# Editing a nanobody against a PepSY domain-containing protein

The target is a PepSY domain-containing protein from Candidatus Lokiarchaeota.

Target sequence: MNESLNSLFSRWNELNAQIAQDLGSFDFESIKKIRKEQKQIENSIYDEVLLKAPQDIKQILPEECGEMEMGYEMSKNKFYFVMEAPDQDEEGPMILDAITIDSSGNVELIKDFEPPE

Starting nanobody, numbered sequentially along the chain: QVQLQESGGGLVQAGGSLRLSCAASGGTFRISVMAWFRQAPGKAREFAAGIRWKGDSVDYEDSVKGRFTISRDNAKNTMYLQMNSLKPEDTAVYYCAAWKRFTFNDDVLLFVIEYWGKGTQVTVSS

Here is the predicted structure of the unmutated complex.
């Protein structure tokens, strides 16, 4: 049985809640264990991004999500991979882009992404 | 992206003291926890001390409790580790680490797990 993007997003977010609890208690051993599972989920989501991205987006994607910052937008059921934009000004602020995938598998690129505060 | 820069490492005689600093820059909003980890030669990297960035919670690994004191200066975005009564087994590369948690509202959650410094060497001679 294939695991849906909804299930992956839900489990990823559940693991975030566990990490937040463990951070509050300085339980870094537990965090290390949880991150192993969470990274597997991140890789599974990114595999779907690589599979379903339009060609113009696919051409610019790294082969692996690596240590990208990530997020989940509950109201839109949309998962985010945040990366540094190419060809940035050396003296300006860091410019970020985001690759998103929703639960239906629609992949989008957001240029000049500003993470929520 | 948060950048972490350690300083204050060096060579010291057993029984001596050192003070490590870790300056954080580049998007330090919502740092929730910072910590020192250390890695002795041939060993795994291990937790040494941690501090919540807001509030008063600190924690220490048992072998350093009573000898090491972690503190912070939020105005300077800097964490410190005061290391007293140093022993040869404290010899290690000391790493600064920070965890950010993005909680905007019920609509958006962006979670950034961890950032690490490059480390600073502490060597305690007999």
């Amino acid at each position: 049985m294939n695991e849906s993007l909804n299930s992956l997003f839900s489990r990823w977010n559940e693991l975030n809640a566990q990490i937040a609890q463990d951070l509050g208690s300085f339980d870094f051993e537990s965090i290390k264990k949880i991150r192993k599972e969470q990274k597997q989920i991140e890789n599974s989501i990114y595999d779907e991004v690589l599979l379903k991205a339009p060609q113009d987006i696919k051409q610019i994607l790294p082969e692996e999500c690596g240590e990208m910052e990530m997020g989940y937008e509950m109201s839109k059921n949309k998962f985010y991979f945040v990366m540094e934009a190419p060809d940035q000004d050396e003296e300006g602020p860091m410019i970020l882009d985001a690759i998103t995938i929703d639960s239906s598998g629609n992949v989008e690129l957001i240029k000049d992404f500003e993470p929520p505060e | 992206q948060v950048q972490l820069q350690e300083s204050g490492g060096g060579l010291v005689q057993a029984g001596g003291s050192l003070r490590l600093s870790c300056a954080a820059s580049g998007g330090t909003f919502r740092i929730s926890v910072m910590a020192w980890f250390r890695q002795a030669p041939g060993k795994a990297r291990e937790f040494a001390a941690g501090i919540r960035w807001k509030g008063d919670s600190v924690d220490y690994e048992d072998s350093v409790k009573g000898r090491f004191t972690i503190s912070r200066d939020n105005a300077k975005n800097t964490m410190y580790l005061q290391m007293n009564s140093l022993k040869p087994e404290d010899t290690a590369v000391y790493y600064c680490a920070a965890w950010k948690r993005f909680t905007f509202n019920d609509d958006v959650l962006l979670f950034v797990i961890e950032y690490w410094g490059k480390g600073t060497q502490v060597t305690v001679s007999s």

All structures and all gains, losses and ties in binding are computed rather than measured.

## Trial 1

Problem: Do T103S, L109V and L110Y make the nanobody bind better?

Solution: No, predicted binding stays about the same. In the binder's CDR3 loop, position 103 still grazes target Glu117, and 109 still skims target Gly71 and Tyr72. Leu110 brushes target Met70 and Gly71, whereas Tyr110 hydrogen-bonds to target Asn16 through its backbone, not its new ring. The starting design remains the template, the best design so far, on which each trial builds.

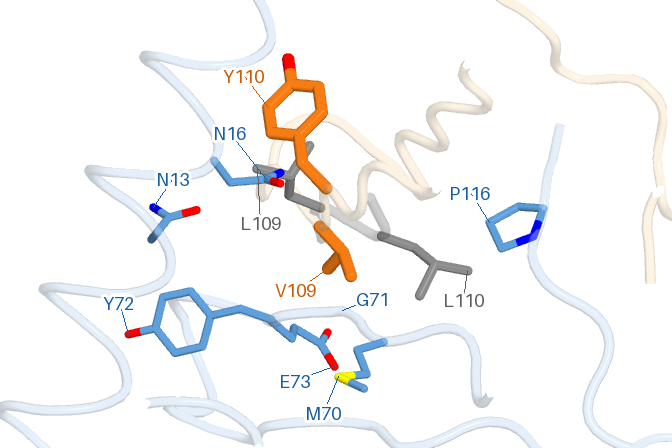
L110Y and L109V near target Asn16, Gly71 and Tyr72, with old side chains gray, new ones orange and target residues blue. Dashes in these pictures mark polar contacts in a single prediction; a bond that most other predictions lack is treated as absent in the text.

## Trial 2

Problem: Do R30F, G50L and F104M weaken or strengthen the association?

Solution: They greatly weaken it in the prediction and are dropped. In the template, Arg30 hydrogen-bonds to the backbone of target Glu117, Gly50 grazes target Phe26, and Phe104 rests on target Pro116. Phenylalanine's side chain cannot make that hydrogen bond, and leucine may crowd position 50, but the variant cannot be placed reliably enough to tell.

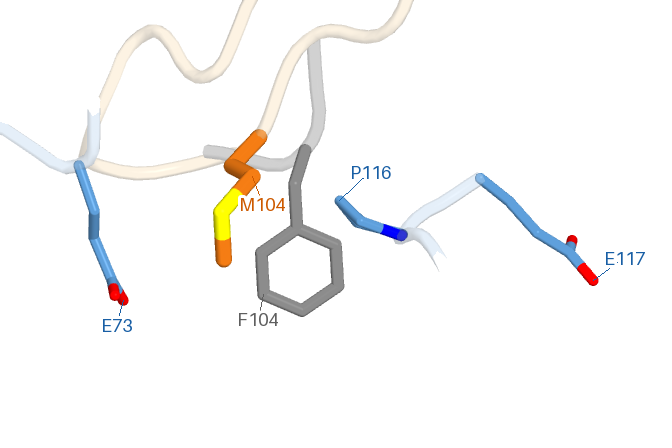
F104M with target Glu73, Pro116 and Glu117.

## Trial 3

Problem: Should V58T count as a gain-of-binding edit?

Solution: No, its computed effect is neutral, and the template stands. Valine and the similarly shaped, more polar threonine both just skim target Phe26, so this CDR2 side chain probably contributes little.

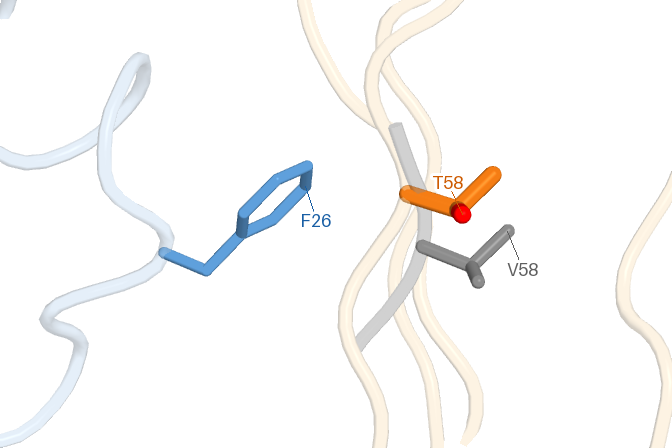
V58T beside target Phe26.

## Trial 4

Problem: What would you expect from S32A, D107S and I113L?

Solution: Expect roughly unchanged binding, so none is kept. Binder Asp107 hydrogen-bonds to target Ser75 but sits near the like charge of target Glu73. Ser107 gives up both the bonds and the repulsion, which may cancel out. Binder Leu113 gains contact with target Glu69, while position 32 still only brushes target Leu23.

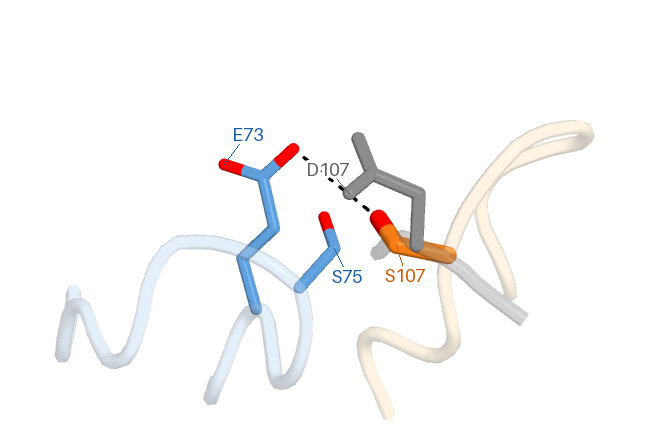
D107S with target Glu73 and Ser75.

## Trial 5

Problem: Compared with the template, does V108I improve binding?

Solution: No, modelled binding is on a par, and valine stays. Binder Val108 grazes target Tyr72 and Glu73. The larger isoleucine also reaches target Met74, but all these contacts are faint.

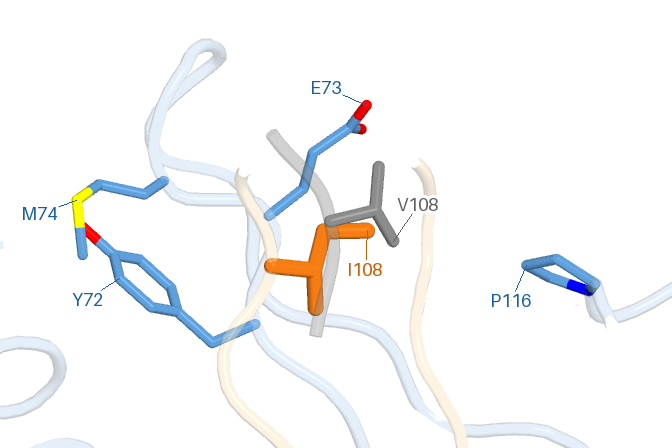
V108I near target Tyr72, Glu73 and Met74.

## Trial 6

Problem: Are F102Y and D106I good or bad news for binding?

Solution: Bad news: predicted binding suffers, and both are discarded. Template Phe102 lies against target Pro115, while binder Asp106 has no lasting target contact. One edit adds a hydroxyl and the other removes a charge, but without a dependable structure the loss goes unexplained.

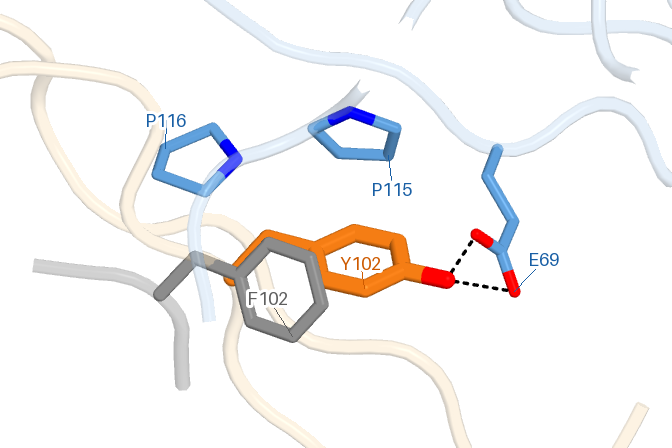
F102Y with target Glu69, Pro115 and Pro116.

## Trial 7

Problem: Do G50I and L110W make the nanobody bind better?

Solution: No, it is predicted to bind worse, so the template holds. Binder Gly50 lightly touches target Phe26, as Leu110 does target Met70 and Gly71. Either replacement may be too bulky, though the variant's placement is uncertain.

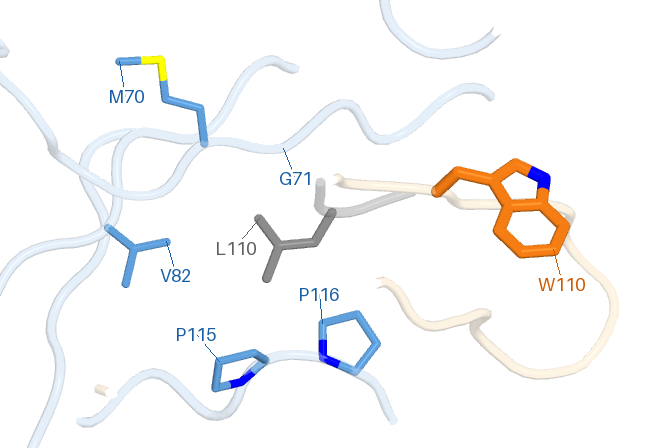
L110W laid onto the template's pose, near target Met70, Gly71 and Val82.

## Trial 8

Problem: Do V58S, R101T and D107V weaken or strengthen the association?

Solution: Neither, as computed, and they are left behind. Binder position 58 still skims target Phe26. Position 101 exchanges packing against target Ala20 for a faint touch on Leu23, and 107 trades hydrogen bonds with target Ser75 for contact with Met74. Binder Arg30 and Ser57 also lose contacts. Relief of the repulsion from target Glu73 may offset these losses.

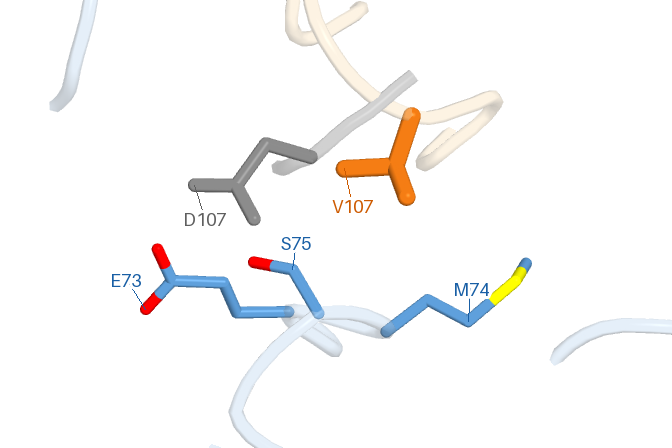
D107V with target Glu73, Met74 and Ser75.

## Trial 9

Problem: Do F29S, G55D and R101M add up to a gain-of-binding variant?

Solution: Yes, it gains predicted binding and becomes the template. Binder Arg101 meets target Ala20, while Met101 covers both Ala20 and Leu23, and a flexible nonpolar chain plausibly suits this hydrophobic helix face. Ser29 gives up Phe29's contact with target Glu117, and position 55 has no steady partner either way. Binder Ser57 leaves target Phe26, and Asp107 loses its bond to target Ser75's backbone. No edit is tested alone, so the gain belongs to the set.

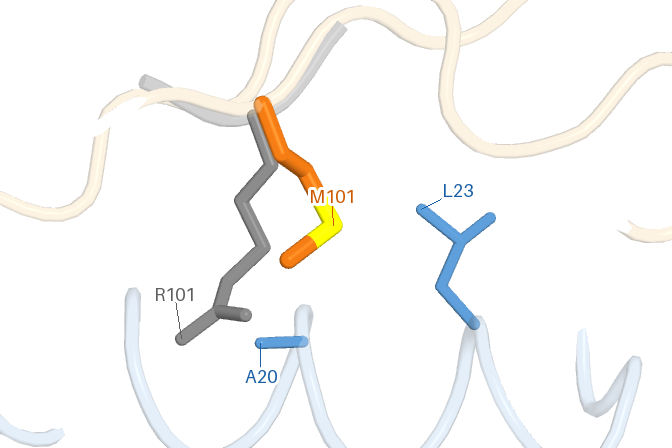
R101M beside target Ala20 and Leu23.

## Trial 10

Problem: What would you expect from A35L, L109F and Y115K?

Solution: Expect weaker binding, so these edits are dropped. Binder Leu35 adds target Phe26 to its contact with Phe28, and Phe109 presses on target Tyr72 and Glu73, where leucine only grazes Tyr72. Lys115, however, loses tyrosine's hydrogen bond to target Glu69 and merely brushes Glu67. The binder also shifts, gaining contacts with target Gly24 and Ile31. The lost bond or the shift may outweigh the extra packing.

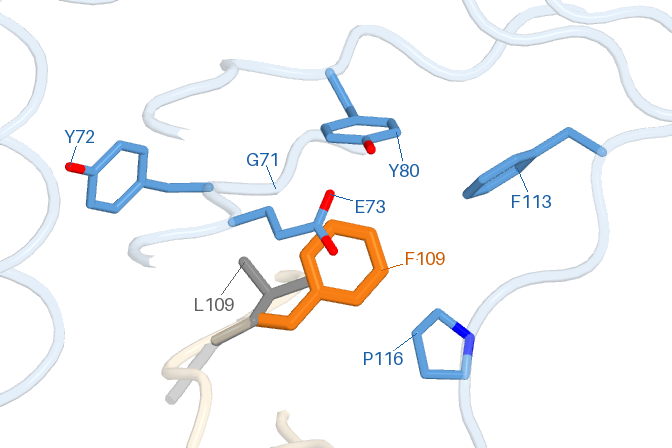
L109F near target Tyr72, Glu73 and Tyr80.

## Trial 11

Problem: Compared with the template, do G50E, L109I and F111L improve binding?

Solution: No, computed binding declines sharply, and the template stays. There, Gly50 skims target Phe26, Leu109 skims target Tyr72, and Phe111 lies across target Glu69, Met70 and Gly71. The variant yields no trustworthy arrangement. Leucine, isoleucine and now glutamate at binder position 50 all accompany losses, suggesting little room there, although other edits always come along.

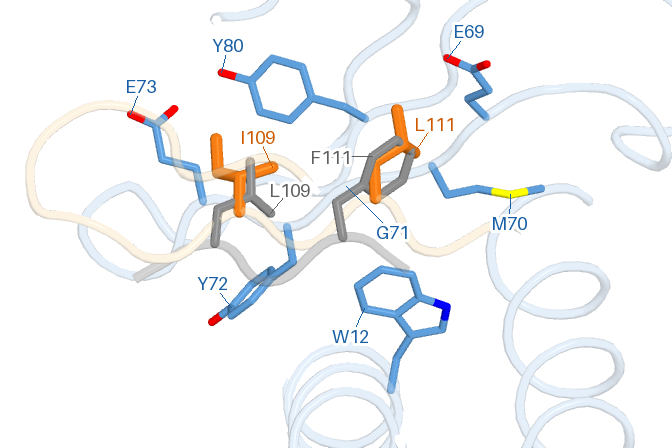
F111L and L109I with target Glu69, Met70, Gly71 and Tyr72.

## Trial 12

Problem: Are R30K and I113T good or bad news for binding?

Solution: Good news: predicted binding rises, and both join the template. Binder Lys30 keeps a positive charge against target Glu117 but loses arginine's hydrogen bond to its backbone. Thr113, like isoleucine, sits against target Glu69. Binder Tyr115 now also leans on Glu69, while Val112 leaves target Ile19. Polar threonine may suit an acidic neighbour better, but the contacts do not clearly explain the gain.

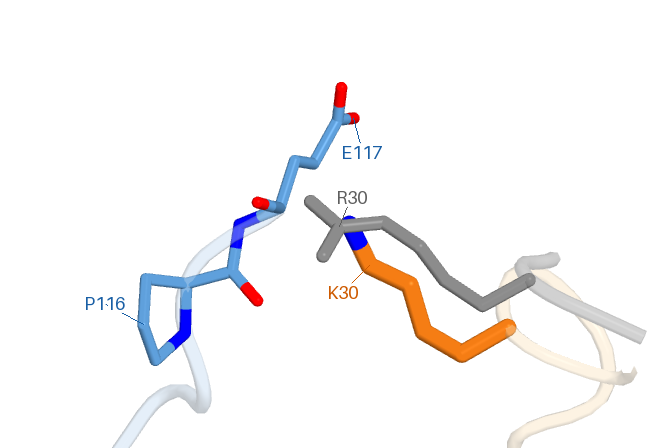
R30K with target Pro116 and Glu117.

## Trial 13

Problem: Does F111P make the nanobody bind better?

Solution: Yes, modelled binding goes up greatly, and proline enters the template. Binder Phe111 contacts target Met70, Gly71 and Val82, whereas Pro111 nestles against target Trp12 and Met70. The binder shifts, bringing its Met101 onto target Asn16 and Ile19 and its Val33 onto target Phe28. Binder Lys30 parts from target Glu117, and Lys100 loses its salt bridge to target Glu69. Proline is compact and restricts the backbone, so it may hold CDR3 in a shape whose fit repays those losses.

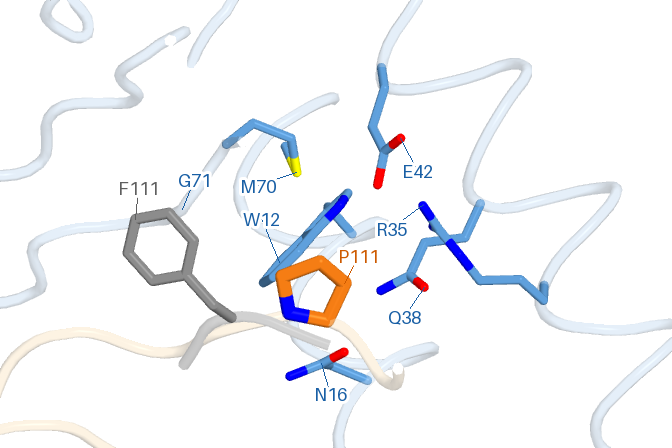
F111P among target Trp12, Asn16, Met70 and Gly71.

## Trial 14

Problem: Does V108Q weaken or strengthen the association?

Solution: It weakens the predicted association severely, so valine remains. Binder Val108 now fits against target Glu73 and Tyr80. Gln108 contacts target Glu73 and Pro116 and hydrogen-bonds to Tyr80, but binder Asp107 loses a bond to target Met74's backbone. The longer, polar chain may disturb the loop's seating, whereas nonpolar isoleucine is tolerated on the earlier template.

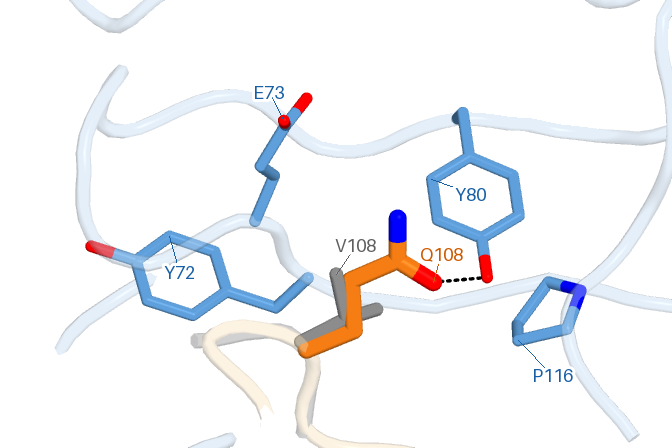
V108Q with target Glu73, Tyr80 and Pro116.

## Trial 15

Problem: Do F102L and F104W make a gain-of-binding variant?

Solution: No, it loses computed binding and is set aside. Binder Phe102 rests on target Glu117, a contact leucine fails to keep. Trp104 meets target Pro116 as phenylalanine does, and binder Asp107 again loses a bond to target Met74's backbone. The missing ring or the larger one could be responsible.

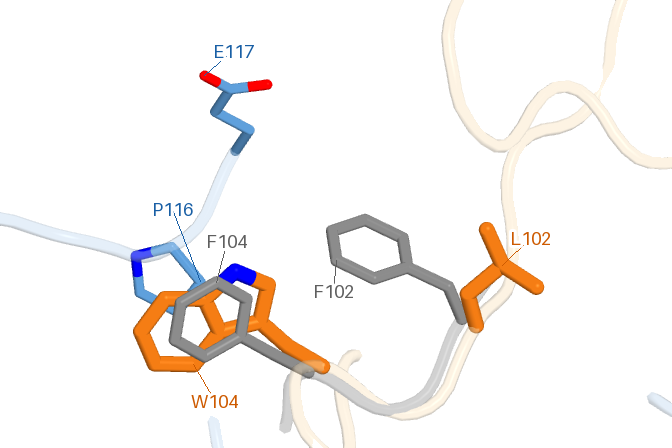
F104W and F102L beside target Pro116 and Glu117.

## What this target wants

The best design, from trial 13, carries F29S, R30K, G55D, R101M, F111P and I113T. It is predicted to bind far better than the start, with a confidently modelled interface.

Final sequence: QVQLQESGGGLVQAGGSLRLSCAASGGTSKISVMAWFRQAPGKAREFAAGIRWKDDSVDYEDSVKGRFTISRDNAKNTMYLQMNSLKPEDTAVYYCAAWKMFTFNDDVLLPVTEYWGKGTQVTVSS

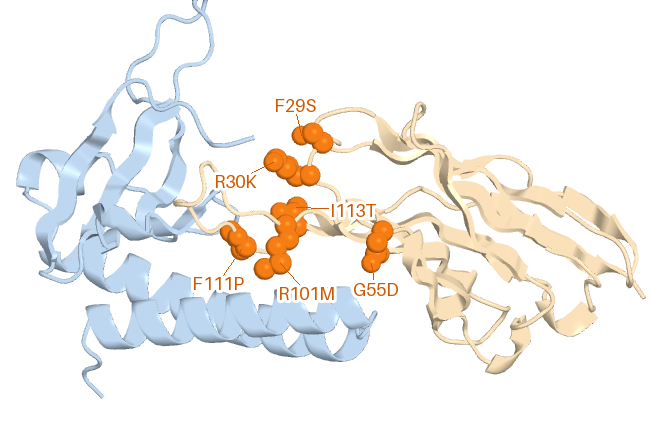
The final complex, with the target pale blue, the binder pale orange and side chains that differ from the start as orange spheres.

The predictions favor hydrophobic cover for target Leu23, Phe26 and Phe28, supplied by binder Val33, Ala35, Phe37, Phe47 and Trp99, with flexible Met101 along the target helix from Asn16 to Leu23.

They also favor a closely seated CDR3. Binder Pro111, the clearest single gain, meets target Trp12 and Met70. Small, nonpolar Val108 fits target Glu73 and Tyr80, while Asp107 and Leu109 pair their backbones with target Met74 and Tyr72. Phenylalanines at binder positions 102 and 104 cover the target's tail.

The predictions argue against glutamine at binder position 108 and, less certainly, against replacing its Gly50 or Phe102. Extra bulk or a new hydrogen bond does not by itself promise better predicted binding.